Interviewer: The target is an SCP2 domain-containing protein from Bordetella: MPCRVVPNTPAIFCHGKRAMFFEDIERIRSALQRSGRKYLTPRLEAVLGTVYQLKRGEESVYLCVEPSMAVRKHAHRPHCTIELGAPDWDTVLSGERSIMSKVLAGKCGFLKHERRYIMHFSMLLQAVLLEEKQ

The starting design is an 86-residue minibinder: MNDLDDAEDEAADEGLTRDELLDRLEIAMEFLSMYVRHLRDVVEMMRRAKSPREKRAYRRLFRFILREMRVTMRKLARYWRALRRR

Predicted starting complex, target first:
């Protein structure tokens, strides 16, 4: 079943009818690009240059966080993979819950050395999403 | 809204082994340590903030981190209680 919908998604293609995850990630990319810079404390600057693979089921979208807060198309070897089910992504992307709260609830498994990447991204994302709702 | 007692996120405590509970406890403590470091960064940003918009943003971030810490501490207490019942 071909998927033709994903111009900015890395080589992993999705099954078109569920391309909504890609568009959800595009929206948070825009929010990060627009509002994220003000939240870059010295410690949160560690997210810059980090490539995140965000997974919902078989759908993957890669987000590369750059110093300009621009998202890049290419992502060869992600530093961190964050996998959540669709209901959990819905609450994260709305800003209702943080990714870190999902990790604590056992909804997302990681190797220990990846926790710093997810912690930093989670804090930046949540701050931006909460601001955007105002 | 991140501090909601919608802790139904996890009734998983009853199904966790002792080792799994210890892992959850370790992760929660690691998060708390990270949150404290970020709170200090935010206080410094608040000292340097020049505009009312910046001040409001940093106050929101500060409150968000406090809320996350409160949720995390409640989970710590739950995991500890579950461990003691083992």
């Amino acid at each position: 079943m071909p998927c033709r919908v994903v111009p900015n998604t890395p080589a992993i293609f999705c099954h078109g009818k569920r391309a909504m995850f890609f568009e959800d990630i595009e929206r948070i990319r825009s929010a990060l690009q627009r509002s994220g810079r003000k939240y870059l404390t010295p410690r949160l600057e560690a997210v810059l240059g980090t490539v995140y693979q965000l997974k919902r089921g078989e759908e993957s979208v890669y987000l590369c966080v750059e110093p300009s807060m621009a998202v890049r198309k290419h992502a060869h070897r992600p530093h961190c993979t964050i996998e959540l089910g669709a209901p959990d992504w819905d609450t994260v992307l709305s800003g209702e819950r943080s990714i870190m709260s999902k990790v604590l609830a056992g909804k997302c498994g990681f190797l220990k050395h990846e926790r710093r990447y997810i912690m930093h991204f989670s804090m930046l994302l949540q701050a931006v999403l909460l601001e955007e709702k105002q | 809204m991140n501090d909601l007692d919608d802790a139904e996120d996890e009734a998983a405590d009853e199904g966790l082994t002792r080792d799994e509970l210890l892992d959850r406890l370790e992760i929660a403590m690691e998060f708390l340590s990270m949150y404290v470091r970020h709170l200090r960064d935010v206080v410094e940003m608040m000292r340097r903030a020049k505009s009312p918009r910046e001040k409001r943003a940093y106050r929101r971030l500060f409150r968000f981190i406090l809320r996350e810490m409160r949720v995390t501490m409640r989970k710590l207490a739950r995991y500890w209680r579950a461990l003691r019942r083992r």

Where do they meet?

Designer: Binder helices 2 and 3 cover a hydrophobic patch around the target's Met100, Leu104, Met119 and Met123, bordered by its Lys38, Arg43 and Arg115. None of these binders has been made or tested; structures and outcomes alike are computed.

Interviewer: Is binding preserved, improved or reduced following I27T, in helix 2?

Designer: Preserved, by prediction. Isoleucine rests against target Arg115, while threonine hydrogen-bonds to it and touches Phe110, apparently an even trade. The starting design remains the current lead.

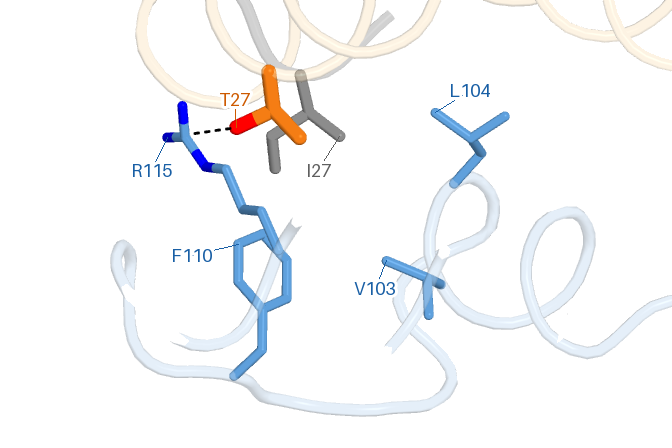
I27T, old side chain gray and new orange, with target Val103, Leu104, Phe110 and Arg115 in blue. The close-ups each come from a single predicted structure, whose polar contacts are dashed; a bond that most other predictions lack is treated as absent in the text.

Interviewer: Does N2R, in the opening loop, reduce affinity?

Designer: No, predicted affinity stays about level. Asparagine only grazes target Glu96 and Arg97, and arginine finds no lasting partner. The swap is dropped.

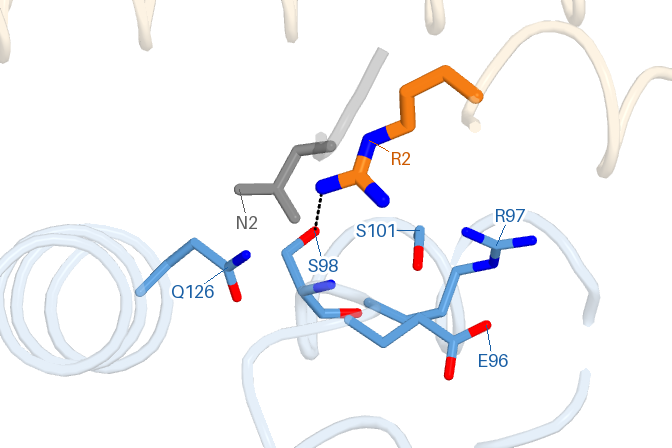
N2R with target Glu96 and Arg97.

Interviewer: Do N2T, E10Y and I65M disrupt association?

Designer: No, modelled association is essentially unaffected. Neither Thr2 nor helix 1's Tyr10 engages the target, and in helix 3 methionine inherits isoleucine's contact with target Met123. None is kept.

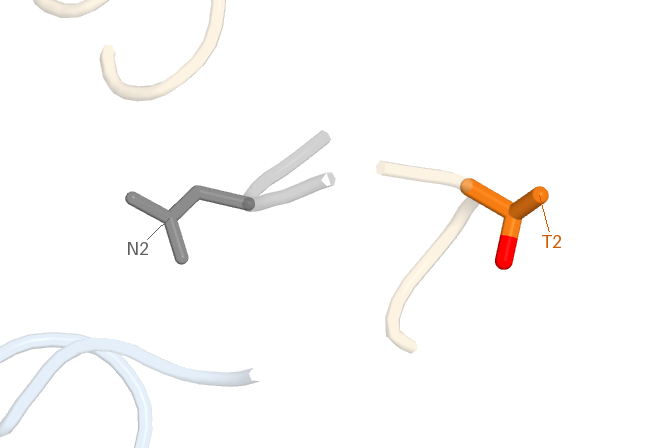
N2T, with no target residue nearby.

Interviewer: What happens to binding with D5E in helix 1 and R85G in helix 3?

Designer: It is predicted to improve. Unlike aspartate, the longer glutamate forms salt bridges with target Lys102 and Lys107, despite nearby Asp88, and binder Asp9 also pairs with Lys107. Position 85 has no steady contact either way. The bridges are a plausible cause, but neither swap is isolated. Both enter the current lead.

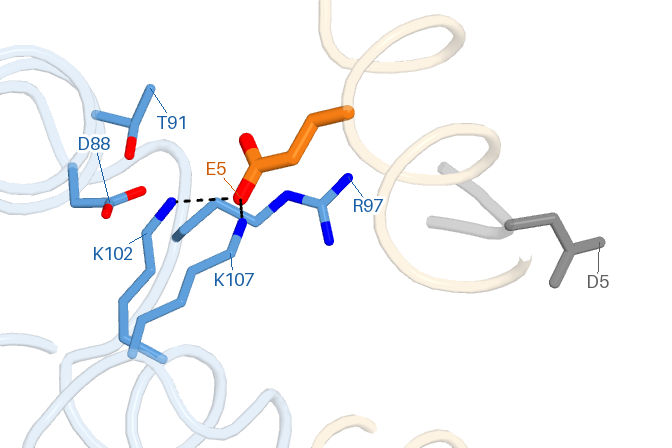
D5E with target Asp88, Lys102 and Lys107.

Interviewer: Do E30P and M34G, in helix 2, reduce affinity?

Designer: Yes, computed affinity falls. Proline touches target Arg115 but cannot keep glutamate's salt bridge, and glycine gives up most of methionine's contact with target Met119. Both also tend to destabilize helices.

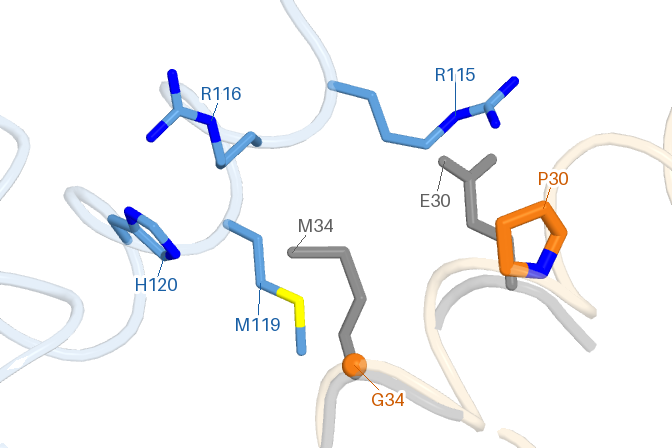
M34G and E30P with target Arg115 and Met119.

Interviewer: Does I65F disrupt association?

Designer: Yes, severely, in the prediction. Both side chains meet target Met123, but binder Glu5 and Asp9 lose their bridges to target Lys107. The bulky ring may change how the binder sits.

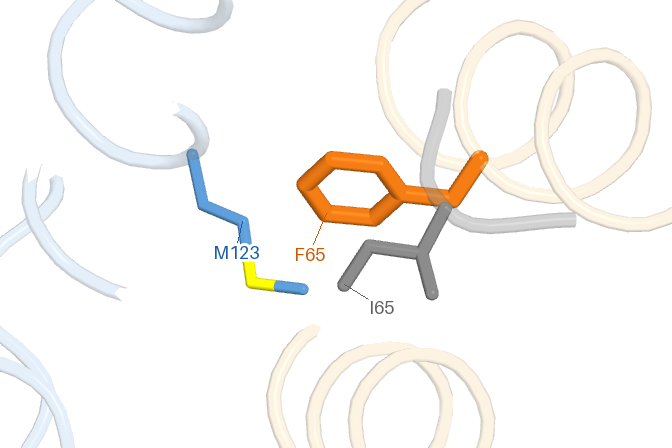
I65F with target Met123.

Interviewer: Is binding preserved, improved or reduced following E30D?

Designer: Preserved, in the model. The shorter acid still pairs with target Arg115, suggesting that charge matters more than length here. The current lead keeps glutamate.

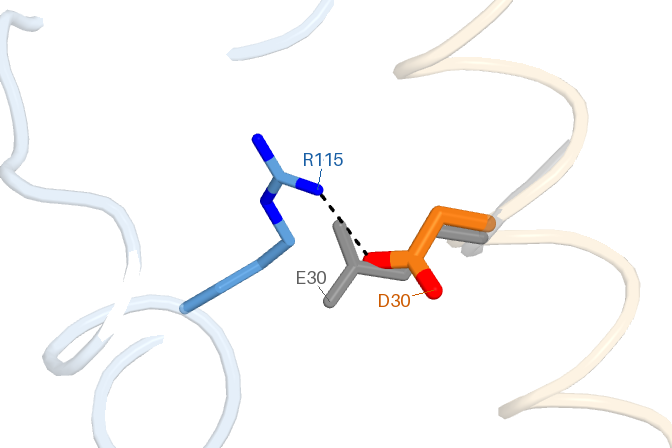
E30D with target Arg115.

Interviewer: Do F31Q in helix 2 and L61P in helix 3 lower affinity?

Designer: Yes, predicted affinity drops sharply, and the binder shifts. Phenylalanine nestles among target Met100, Val103 and Leu104, whereas polar glutamine reaches Met100 and Met119. Proline retains leucine's contact with target Tyr39 but may kink the helix. Either could be responsible.

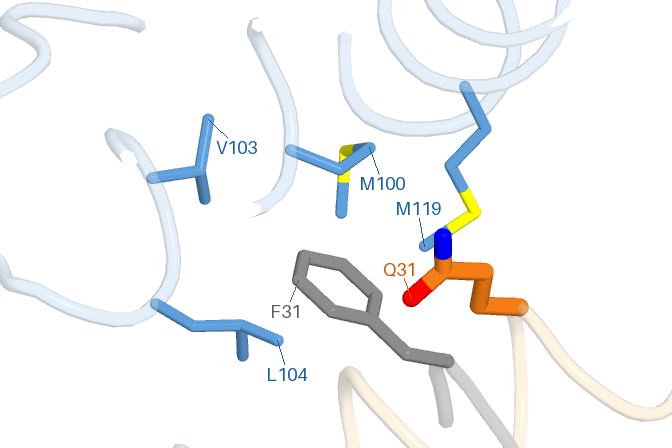
F31Q with target Met100, Val103, Leu104 and Met119.

Interviewer: Do E30L and A57E disrupt association?

Designer: Yes, modelled association is far worse, with no reliable placement to inspect. Leucine cannot form the bridge to target Arg115, and glutamate may crowd target Lys38 and Tyr39, where helix 3's alanine fits, but that is inference.

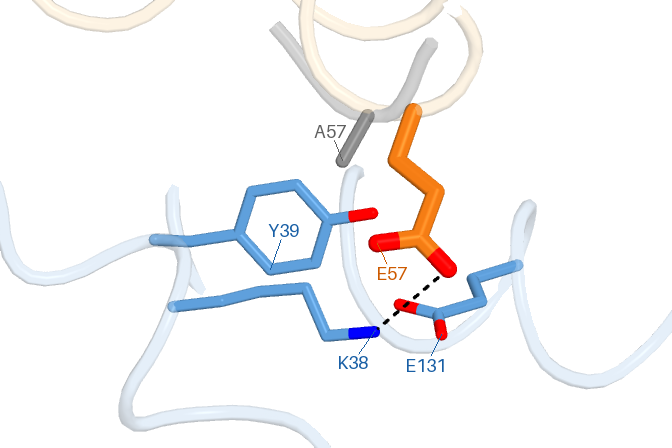
A57E with target Lys38, Tyr39 and Glu131.

Interviewer: How does binding fare in the round with N2Q and K75G?

Designer: It is greatly reduced, by prediction. Glutamine loses asparagine's hydrogen bond to target Glu96, and glycine removes lysine's contact with target Leu104, perhaps also loosening helix 3. Salt bridges from helix 1 disappear too.

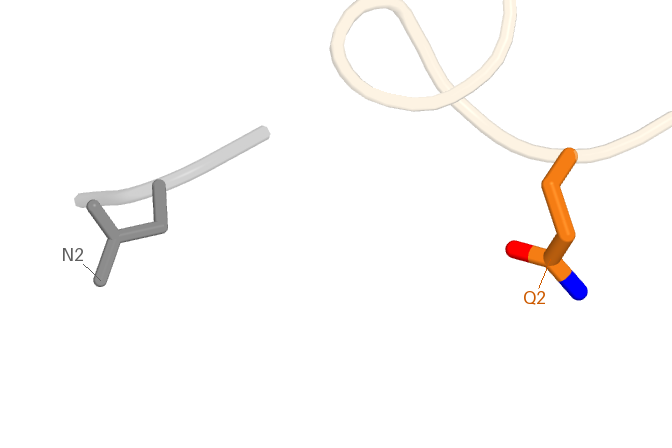
N2Q, with no target residue nearby.

Interviewer: Do I27T, R37G and D41E, all in helix 2, reduce affinity?

Designer: No, they raise predicted affinity. Threonine trades target Arg115 for Phe110. Glycine removes a positive charge beside target Arg43 while keeping the backbone hydrogen bond, plausibly easing repulsion. Glutamate loses aspartate's salt bridge to that arginine but hydrogen-bonds to target Thr41. No single swap can take the credit, and all three join the current lead.

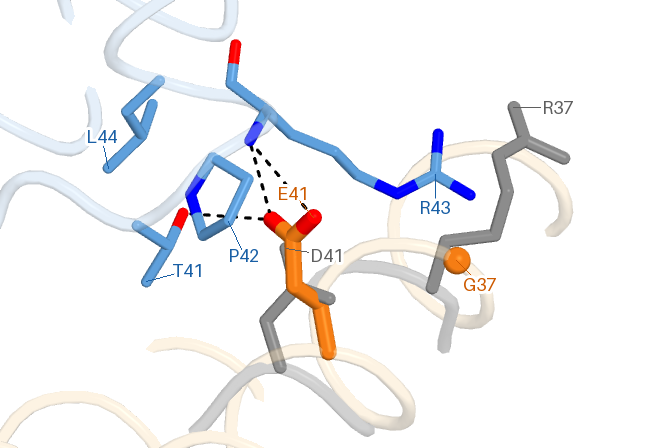
D41E and R37G with target Thr41, Pro42 and Arg43.

Interviewer: Do F31Y, H38L and A57S disrupt association?

Designer: Yes, computed association weakens. Tyrosine keeps most of phenylalanine's contacts but loses target Phe110. Leucine, in helix 2, forfeits histidine's hydrogen bond to target His120, and serine touches target Tyr39 instead of Lys38. Their effects cannot be separated.

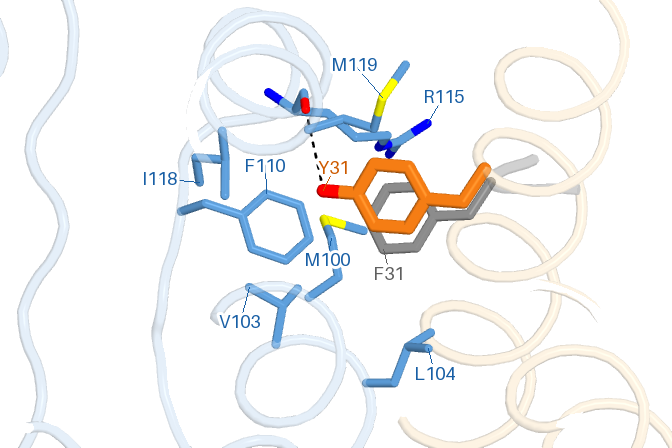
F31Y with target Met100, Val103, Leu104 and Phe110.

Interviewer: Is binding preserved, improved or reduced with E30D and F31Y?

Designer: Much reduced, in the model. Aspartate holds the bridge to target Arg115, but tyrosine hydrogen-bonds to that residue's backbone and leaves target Val103, Leu104 and Phe110. Since E30D alone is neutral in an earlier round, I suspect the hydroxyl suits this greasy patch poorly.

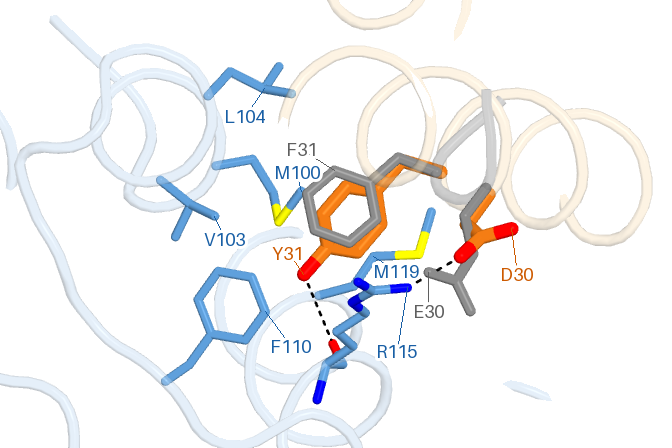
F31Y and E30D with target Val103, Leu104, Phe110 and Arg115.

Interviewer: Does F64M, in helix 3, reduce affinity?

Designer: No, predicted affinity rises, and the swap joins the current lead. Both side chains lie against target Met123 and Gln126, so those contacts don't explain the gain. Flexible methionine may simply fit more comfortably.

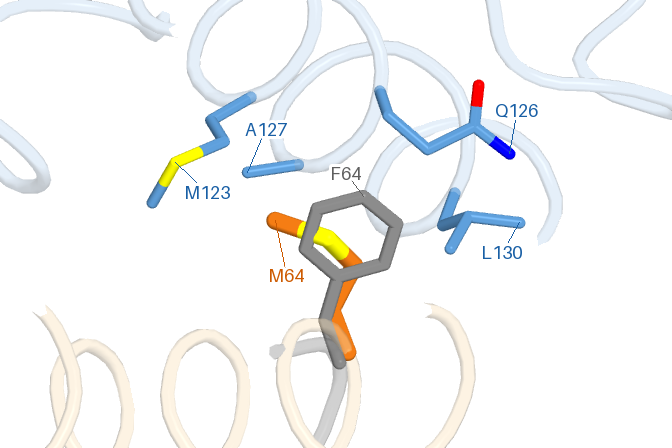
F64M with target Met123 and Gln126.

Interviewer: Does K55R, in the same helix, disrupt association?

Designer: No, it is expected to stay much the same. The charge is conserved and neither residue steadily touches the target. Lysine stays.

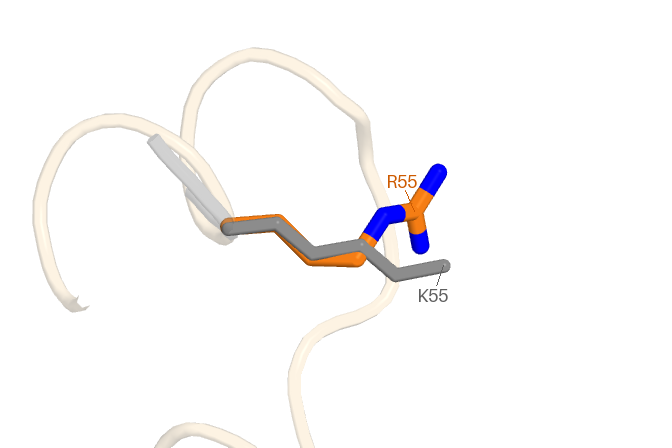
K55R, with no target residue nearby.

Interviewer: What becomes of binding with Y35L and A57S?

Designer: Predicted binding falls steeply. In helix 2, tyrosine spans target Met119 and Met123, while the smaller leucine reaches only Met123. Serine loses alanine's close fit against target Lys38 and Tyr39. Binder Phe31 also leaves target Val103 and Leu104, suggesting a wider disturbance.

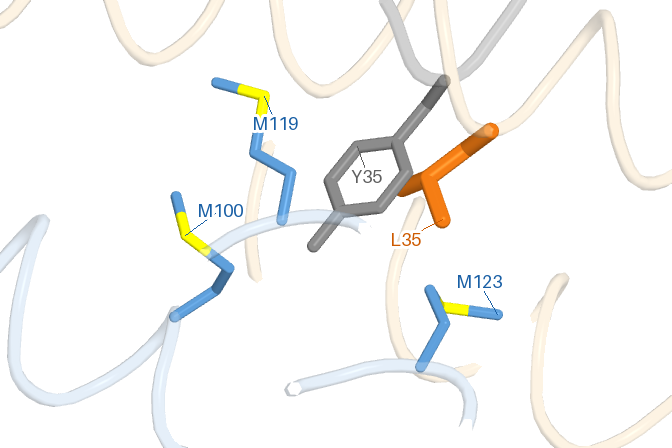
Y35L with target Met100, Met119 and Met123.

Interviewer: Do A57S and I65T lower affinity?

Designer: Yes, modelled affinity declines. Serine merely brushes alanine's partners, target Lys38 and Tyr39, and threonine loses isoleucine's hold on target Met123. Both add hydroxyls where nonpolar contact may serve better.

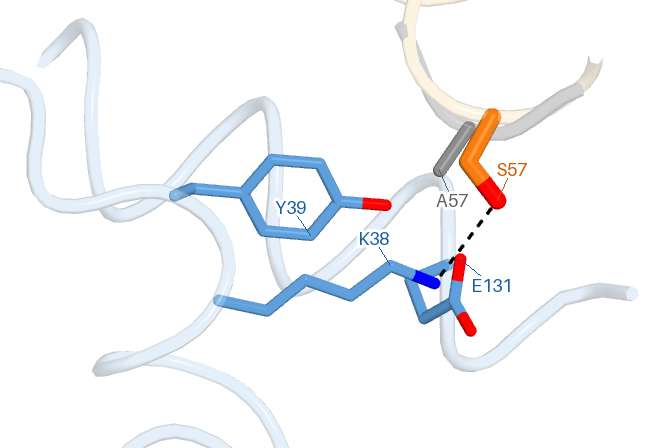
A57S with target Lys38, Tyr39 and Glu131.

Interviewer: Do F31L and M34R disrupt association?

Designer: Yes, the prediction is weaker. Leucine keeps only target Met100 among phenylalanine's partners, so being hydrophobic may not suffice. Arginine, like methionine, touches target Met119, but brings a charge to a nonpolar surface.

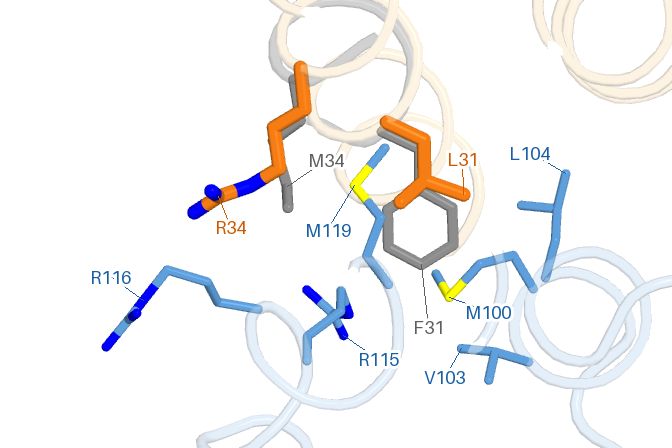
F31L and M34R with target Met100, Val103, Leu104 and Met119.

Interviewer: Is binding preserved, improved or reduced following E5Q and L61I?

Designer: Reduced, by prediction. Neutral glutamine loses glutamate's bridges to target Arg97, Lys102 and Lys107, while isoleucine meets target Tyr39 more firmly than leucine does. The missing charge seems the likelier cause, though it isn't isolated.

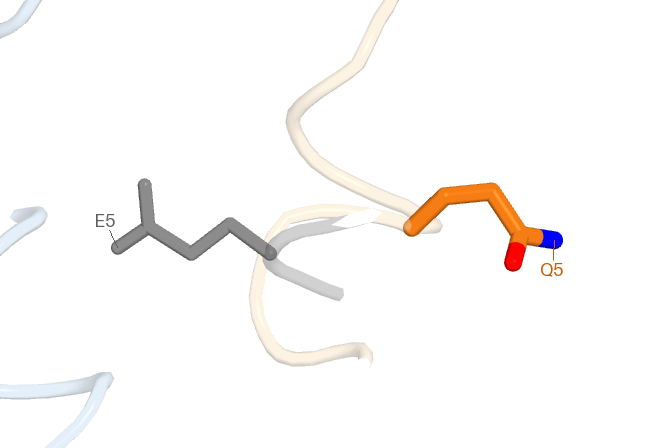
E5Q, with no target residue nearby.

Interviewer: Which design comes out best overall?

Designer: The one carrying D5E, I27T, R37G, D41E, F64M and R85G: MNDLEDAEDEAADEGLTRDELLDRLETAMEFLSMYVGHLREVVEMMRRAKSPREKRAYRRLFRMILREMRVTMRKLARYWRALRGR

Its predicted binding is far better than the starting design's, and its interface is confidently modelled.

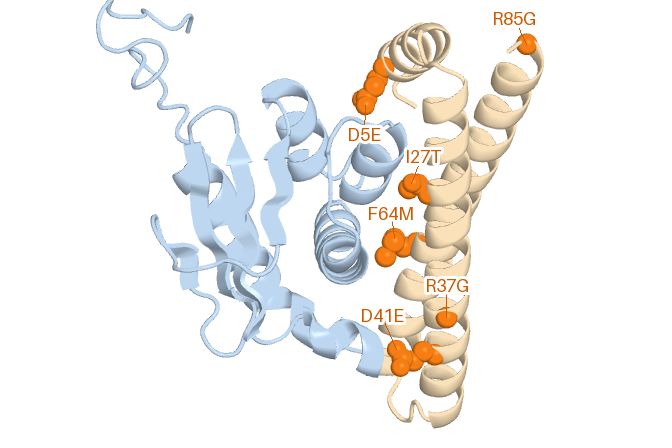
The final complex, target pale blue and binder pale orange, with changed side chains as orange spheres.

Interviewer: So what does this target want from a binder?

Designer: The predictions favor a hydrophobic center: binder Phe31 against target Met100, Val103 and Leu104, with binder Met34, Tyr35, Met64 and Ile65 covering target Met119 and Met123. Position 64 prefers methionine to phenylalanine, and 65 seems to need a medium-sized nonpolar side chain.

Around that center, they favor acids facing the target's positive charges: binder Glu5, Asp6 and Asp9 toward target Arg97, Lys102 and Lys107, and either acid at 30 toward target Arg115. Binder His38 and Glu41 supply hydrogen bonds, and small Ala57 fits beside target Tyr39.

They argue against phenylalanine at binder position 65. More tentatively, because those swaps come in combinations, they also argue against replacing binder Phe31 or Tyr35, neutralizing the acids at 5 and 30, making 57 polar, putting proline in the helices, or cutting 34 or 75 back to glycine.